# Interface mutations in a nanobody designed against DinB

## The binding site

The starting design is a 119-residue nanobody (VHH) modelled against a patch of helices and loops on the putative damage-inducible protein DinB from Rhodobacterales. All structures and binding effects described here are computed, and none is measured.

Target sequence: MITGAYAREMARYSRWENSQLKGFLKALPDEELTRNQGAFFGSIMGTANHLLWGDWIWISRFDKGPGPGGGIPESVSICAGLSDWLSLRDTIDDRITRWSETLGDDELTGPFSWYSAAKEEEVTKPYAQCIIHMFNHQTHHRGQLHQMLTEAGSDAPVSDLVFLPEDF

Starting nanobody: QVKLQESGGGLVQPGGSLRLSCASSVPISSFYKMGWYRQAPGKQRELVAGIYRYGEIIYADSVKGRFTISRDDAKNTVFLQMNSLTTEDTAVYYCNARVLRPGGAEDYWGQGTQVTVSS

The predicted pose of the binder on its target:
């Protein structure tokens, strides 16, 4: 079980992590961003695209706004390059923040339904579980990106949530 | 064969406006994303604005509030309304269309249209 305060804290954490990630990605040459490192989604850019796609599809369900379309195979290509990713990342972070600010505790005990293109039907799950899943998915792929940045000779974001700045 | 044709560029004074058009030889509903990029002399090509198939719109920070991207599916055309232009907006502007494939993507580019902001 979660609260609206949990969702707001995780949205702040997500913004903090993405802000750091942007800095490290900007410092790498384009050929390093696109080099196939053998990761599940290949490259740093592919993994960053997939991370963003996951946030985009879930926020589109939660706020009923525009979604990414396509599925997991297409997710690695949603942004053509870093400048696109930076702009879209900001847009999706703003949507997640706005959504978290309107989220009330009473609705978090109930169901959540969305149309699953993969199943070609409506799917219903606990709302709290869907929200936990979106943030857990972020953490999983930021872990991959941390390793990929290190392999490329870069530093990586501080991931310890307890160091989230009060004013982020 | 996908062909993109930009029009509407030209010379304009600071503070002025221009509207760029990009006509597509195929229905624009078939593209995942259409967008405008620009390249000033000696600089890398950069995103200006993008519009995704299902409605999400993105802008570069340098143009937010001044530029508006839009599309007209019946005319197979995407537009960029550029207001409050400054000399820093001087560049060749390129139309782009992106088609997604499993595990990849295909990009189509127009030949570009020059925008010059000068007294």
């Amino acid at each position: 079980m979660i609260t609206g305060a949990y969702a707001r804290e995780m949205a702040r954490y997500s913004r903090w992590e993405n802000s750091q990630l942007k800095g490290f990605l900007k410092a790498l040459p384009d050929e390093e961003l696109t080099r196939n490192q053998g990761a599940f989604f290949g490259s740093i850019m592919g993994t960053a695209n997939h991370l963003l796609w996951g946030d985009w599809i879930w926020i589109s369900r939660f706020d009923k706004g525009p979604g990414p379309g396509g599925g997991i195979p297409e997710s690695v290509s949603i942004c053509a390059g870093l400048s696109d990713w930076l702009s879209l990342r900001d847009t999706i972070d703003d949507r997640i923040t706005r959504w978290s600010e309107t989220l009330g505790d009473d609705e978090l005990t109930g169901p959540f339904s969305w149309y699953s293109a993969a199943k070609e039907e409506e799917v219903t799950k606990p709302y709290a579980q869907c929200i936990i899943h979106m943030f857990n998915h972020q953490t999983h792929h930021r872990g991959q990106l941390h390793q990929m940045l290190t392999e490329a000779g870069s530093d990586a974001p501080v991931s310890d949530l307890v160091f989230l700045p009060e004013d982020f | 064969q996908v062909k993109l044709q930009e029009s509407g560029g030209g010379l304009v004074q600071p503070g002025g406006s221009l509207r760029l058009s990009c006509a597509s030889s195929v229905p624009i509903s078939s593209f995942y994303k259409m967008g405008w990029y620009r390249q000033a002399p000696g600089k890398q090509r950069e995103l200006v604005a993008g519009i995704y198939r299902y409605g999400e719109i993105i802008y570069a920070d340098s143009v937010k509030g001044r530029f508006t991207i839009s599309r007209d599916d019946a005319k197979n055309t995407v537009f960029l309304q550029m207001n409050s232009l400054t000399t820093e907006d001087t560049a060749v502007y390129y139309c782009n269309a992106r088609v997604l494939r499993p595990g990849g993507a295909e990009d189509y580019w127009g030949q570009g249209t020059q925008v010059t902001v000068s007294s």

Residues are numbered sequentially along each chain, not by an antibody scheme.

In CDR2, Y52, E56 and I58 cover a helical surface formed by target W56, S87, L88 and T91, and E56 makes a salt bridge with target R95. Binder K33 and Y37 both engage target D84, while Y32 and Y54 lie against the target loop around P68. CDR3 follows the target from P73 to A80 through R98, L100, G103 and G104.

Each design is made from the best one so far, called the reference, and is compared with it.

## CDR3 and the hydrophobic patch under CDR2

The first design combines R98I and G103D and scores far below the starting nanobody. In the reference, R98 hydrogen-bonds to the backbone of target S77 and rests on A80, while G103 pairs backbone to backbone with target P73. The mutant cannot be placed reliably, so its contacts are unknown. Isoleucine has no side-chain donor, and aspartate may restrict a turn that glycine allows, but the two effects cannot be separated.

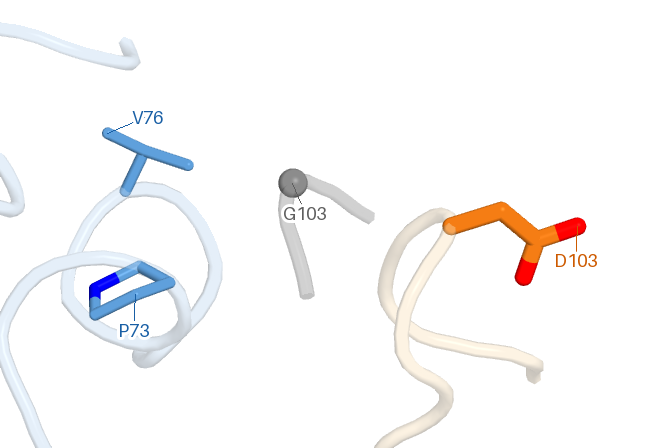
G103D overlaid on the reference pose near target P73 and V76, with the old side chain in gray, the new one in orange and target residues in blue. Each close-up shows one of several predicted models, with close polar atoms joined by dashes; the description keeps to bonds found in a majority of the models.

Y52F together with A105G is predicted to be beneficial, and this design becomes the reference. F52 gives up the tyrosine's hydrogen bond to the backbone of target I78 but stays against W56 and L88, which suggests that the ring matters more than the hydroxyl on this nonpolar patch. Binder residue 105 only grazes target S77 in either form, and binder Y32 stops packing against target P68. Neither mutation can be credited alone.

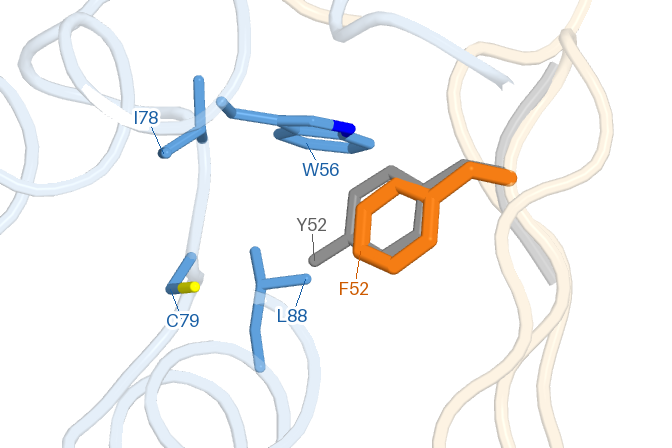
Y52F beside target W56, I78, C79 and L88.

R98Y on its own ranks far lower than the new reference. No dependable pose emerges to show whether tyrosine inherits the arginine's contacts with target S77 and A80. Tyrosine can also donate a hydrogen bond and pack against a methyl group, so these contacts do not explain the drop.

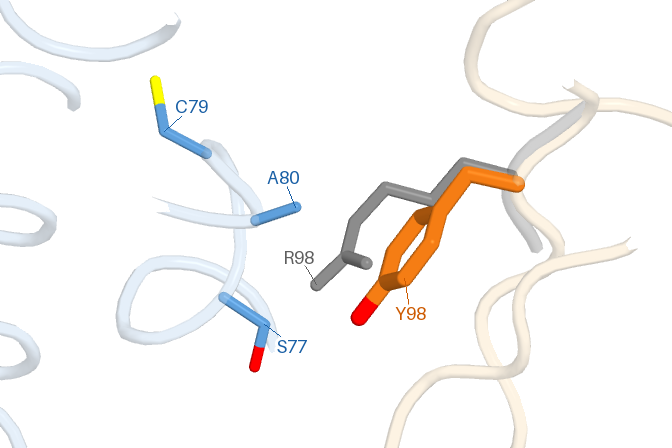
R98Y overlaid on the reference pose, with target S77, C79 and A80.

Pairing R98G with the reversion G105A gives a much poorer predicted binder, whose placement is also uncertain. Glycine leaves no side chain to reach target S77 or A80 and may loosen the base of CDR3. The methyl group restored at binder position 105 could contribute as well.

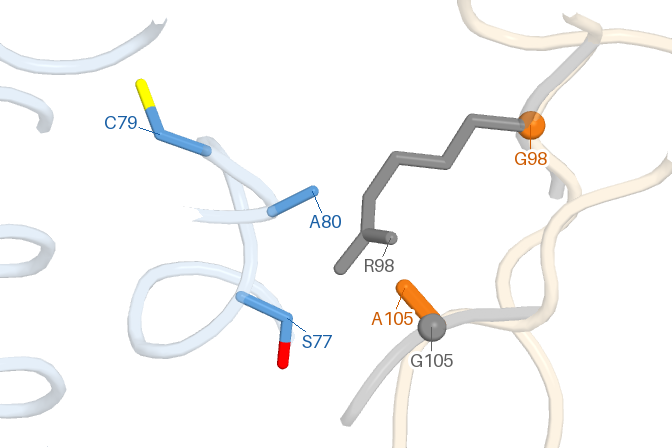
R98G and G105A superimposed on the reference pose near target S77, C79 and A80.

## Contacts along the target loops

A design carrying Y54P and I58L ranks far worse than the reference. Before mutation, Y54 lies on target G69 and I58 on target S87 and L88; afterwards, the binding mode is unresolved. Proline removes the aromatic ring and may distort the CDR2 turn, while leucine shifts the branch point of a side chain that faces the helix. Either could be responsible.

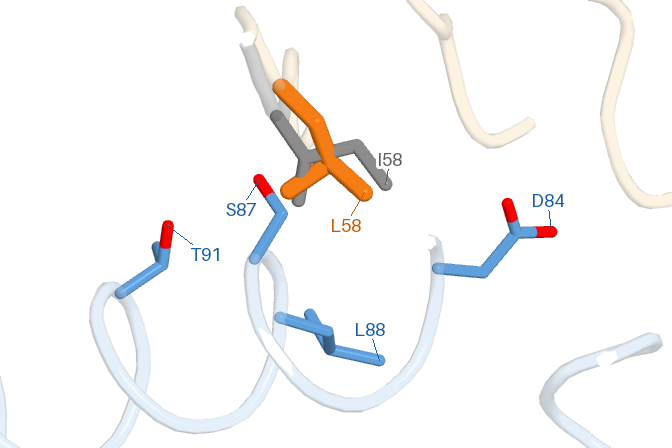
I58L facing target D84, S87, L88 and T91.

Y54E alone scores above the reference and is carried forward. In place of the tyrosine's contact with target G69, glutamate packs against G67 and hydrogen-bonds to its backbone. A carboxylate plausibly suits this loop, where glycine leaves the main chain accessible. Binder Y32 also moves its hydrogen bond from the backbone of target P68 to that of I78, so the gain belongs to the mutation but not necessarily to any one bond.

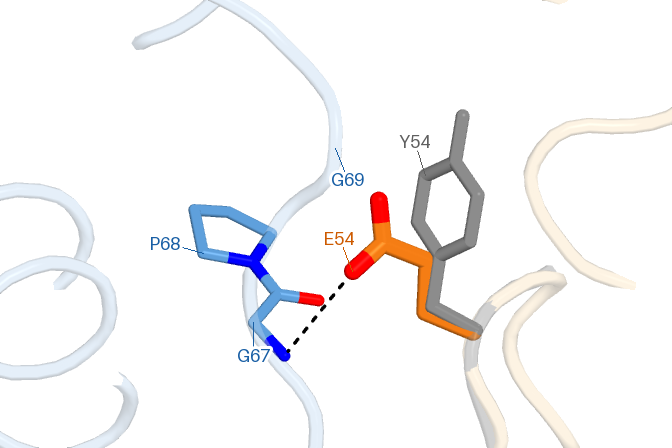
Y54E next to target G67, P68 and G69.

G105Q is predicted to be strongly deleterious. Whereas glycine hardly reaches target S77, glutamine packs against it and forms a hydrogen bond, and binder Y32 switches its bond from target I78 back to P68. The added contacts do not account for the result. One possibility is that this part of CDR3 needs a small or flexible residue more than it needs another bond.

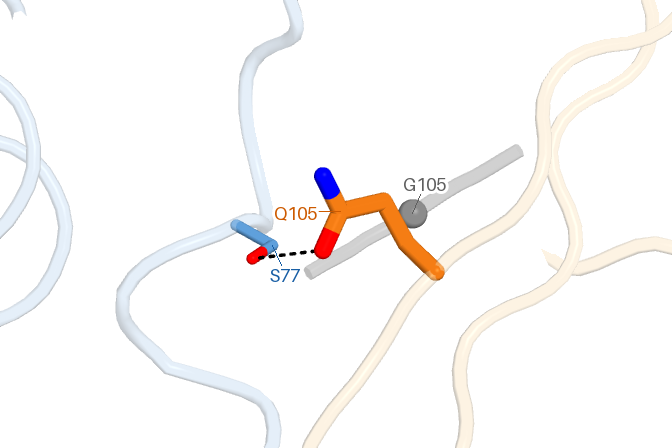
G105Q beside target S77.

## The helical face and the neighbourhood of target I78

With F52I and Y59S, the design ranks far lower. In the reference, F52 covers target W56 and L88, and the backbone of Y59 bonds to target S87. The mutant has no reliable pose. A β-branched isoleucine may cover the patch less well than a flat ring, and although serine could keep a backbone bond, removing the Y59 ring may weaken the support for CDR2.

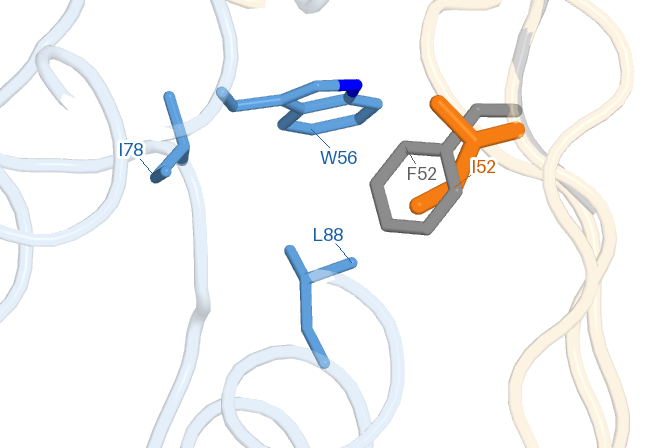
F52I with target W56, I78 and L88.

The combination of I58E and R98L also scores far below the reference, and its position on the target is unclear. Glutamate would put a charge against target L88, not far from the acidic D84, and leucine cannot reproduce the arginine's hydrogen bond to target S77. Both are plausible costs.

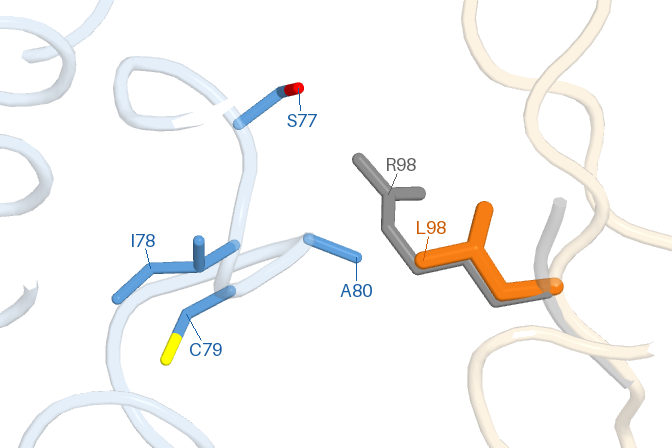
R98L laid onto the reference pose, with target S77, I78, C79 and A80.

Y32F with R98Y yields a better predicted binder, which becomes the reference. F32 loses the hydrogen bond to target I78 but still packs there, and now also meets W56 and P68, a nonpolar setting suited to phenylalanine. Y98 keeps the arginine's bond to the backbone of target S77 and its contact with A80, while binder P102 comes to rest on target E74.

R98Y alone ranks far worse in the earlier background, so its effect evidently depends on context. Both F32 and E54 are new since that design, and this comparison cannot say which accommodates the tyrosine.

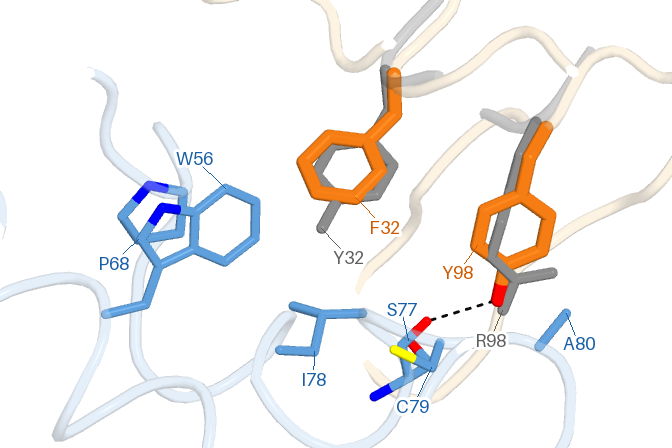
R98Y and Y32F among target W56, P68, S77, I78, C79 and A80.

The reversion F32Y, made with D107N, is predicted to be neutral, and the reference is kept. Y32 leaves target W56, stays on P68 and I78, and bonds to the P68 backbone. Binder residue 107 only brushes target A80 before and after. Binder E54 loses its bond to target G67, so that bond appears dispensable here. The result also suggests that Y98 does not strictly require F32.

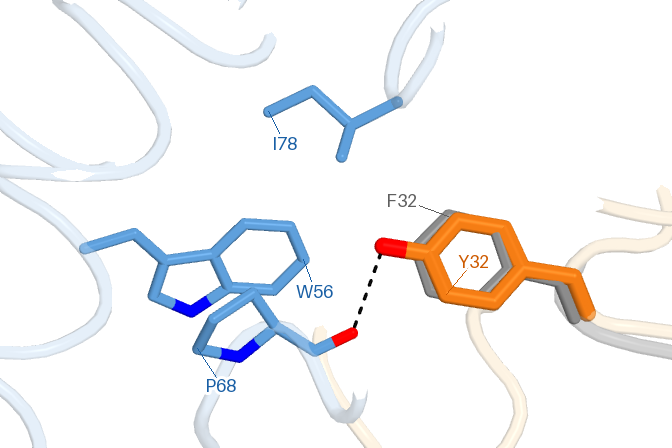
F32Y near target W56, P68 and I78.

## CDR2 around target T91 and R95

E56L ranks about level with the reference and is not retained. Leucine forfeits the salt bridge to target R95, preserves the packing against W56 and T91, and reaches P66. The extra nonpolar contact may offset the lost charge pair.

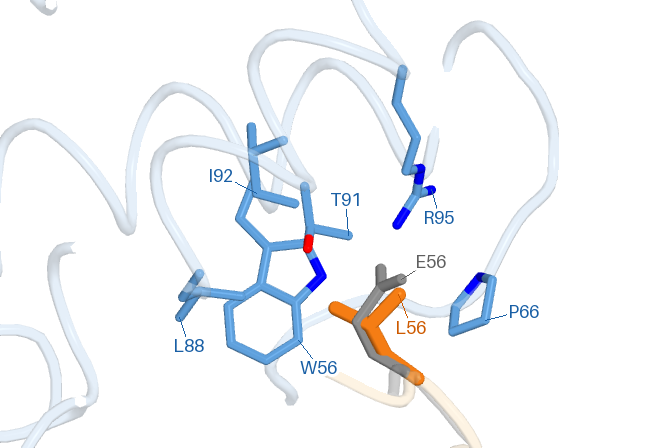
E56L surrounded by target W56, P66, L88, T91, I92 and R95.

I57E likewise scores about the same, leaving the reference unchanged. Both side chains make only marginal contact with target T91, which probably explains why such a large change in chemistry is tolerated.

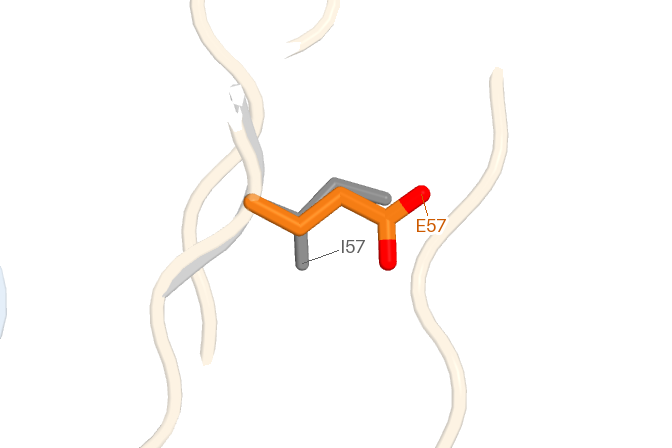
I57E, with no target residue close enough to be drawn.

Combining I57M with I58L gives a poorer predicted binder. M57 remains at the fringe of target T91, and L58 still contacts target S87 and L88, but binder framework residue L47 loses its packing against target S83 and D84. Since position 57 tolerates glutamate, leucine's altered shape at 58 is the likelier cause, although no design tests it alone.

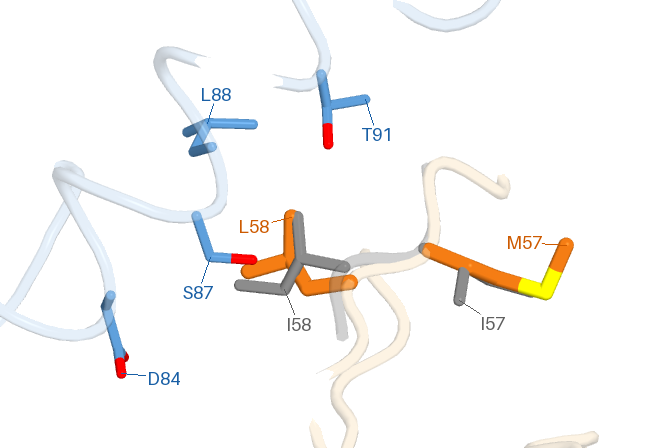
I58L and I57M opposite target D84, S87, L88 and T91.

The design with E54D and E56H ranks far worse than the reference. The shorter D54 no longer bonds to the backbone of target G67 and instead touches P66. H56 stays on target W56 and T91 but replaces the salt bridge to R95 with a hydrogen bond. Earlier designs lose either the G67 bond or the salt bridge without penalty, so the cost may come from losing both or from a poor fit of the new side chains.

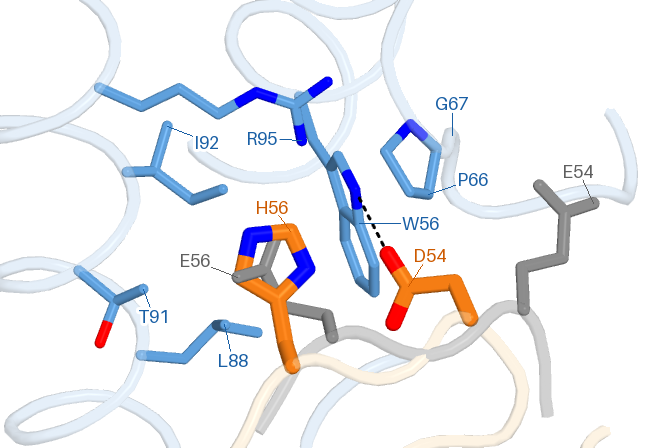
E56H and E54D with target W56, P66, G67, L88, T91, I92 and R95.

## The whole interface

The best design is the one produced by Y32F and R98Y, which also inherits Y52F, Y54E and A105G. It ranks far higher than the starting nanobody, and its interface is predicted with confidence.

Final nanobody: QVKLQESGGGLVQPGGSLRLSCASSVPISSFFKMGWYRQAPGKQRELVAGIFREGEIIYADSVKGRFTISRDDAKNTVFLQMNSLTTEDTAVYYCNAYVLRPGGGEDYWGQGTQVTVSS

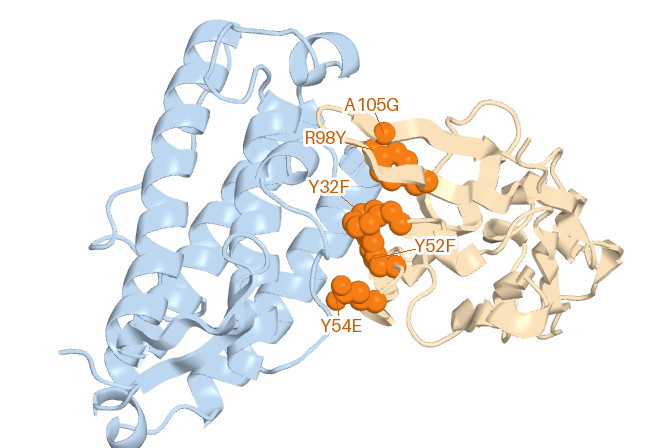
The final complex, with the target in pale blue, the binder in pale orange and the side chains that differ from the start as orange spheres.

The predictions favor aromatic rings at binder positions 32 and 52, covering the nonpolar surface of target W56, P68, I78 and L88. Phenylalanine serves at both, and tyrosine appears acceptable at 32. Nearby, they favor isoleucine at 58 against the helix and glutamate at 54 beside target G67. Position 56 accepts glutamate or leucine against target W56 and T91, while peripheral position 57 tolerates a charge.

In CDR3, the better designs have a large hydrogen-bond donor at 98 that spans target S77 and A80: arginine or, in a suitable background, tyrosine. They also keep glycine at 103 and 105. Binder K33, Y37 and L47 around target D84, and L100 and P102 at target E74, complete the modelled interface, but none is tested by mutation. The same is true of binder D61, which sits near the like charge of target D90.

The predictions argue against glutamine at 105, despite its added contacts. With less certainty, because these mutations come only in pairs, they also disfavor glycine or aliphatic residues at 98, isoleucine at 52, proline or aspartate at 54, histidine at 56, leucine or glutamate at 58, serine at 59 and aspartate at 103.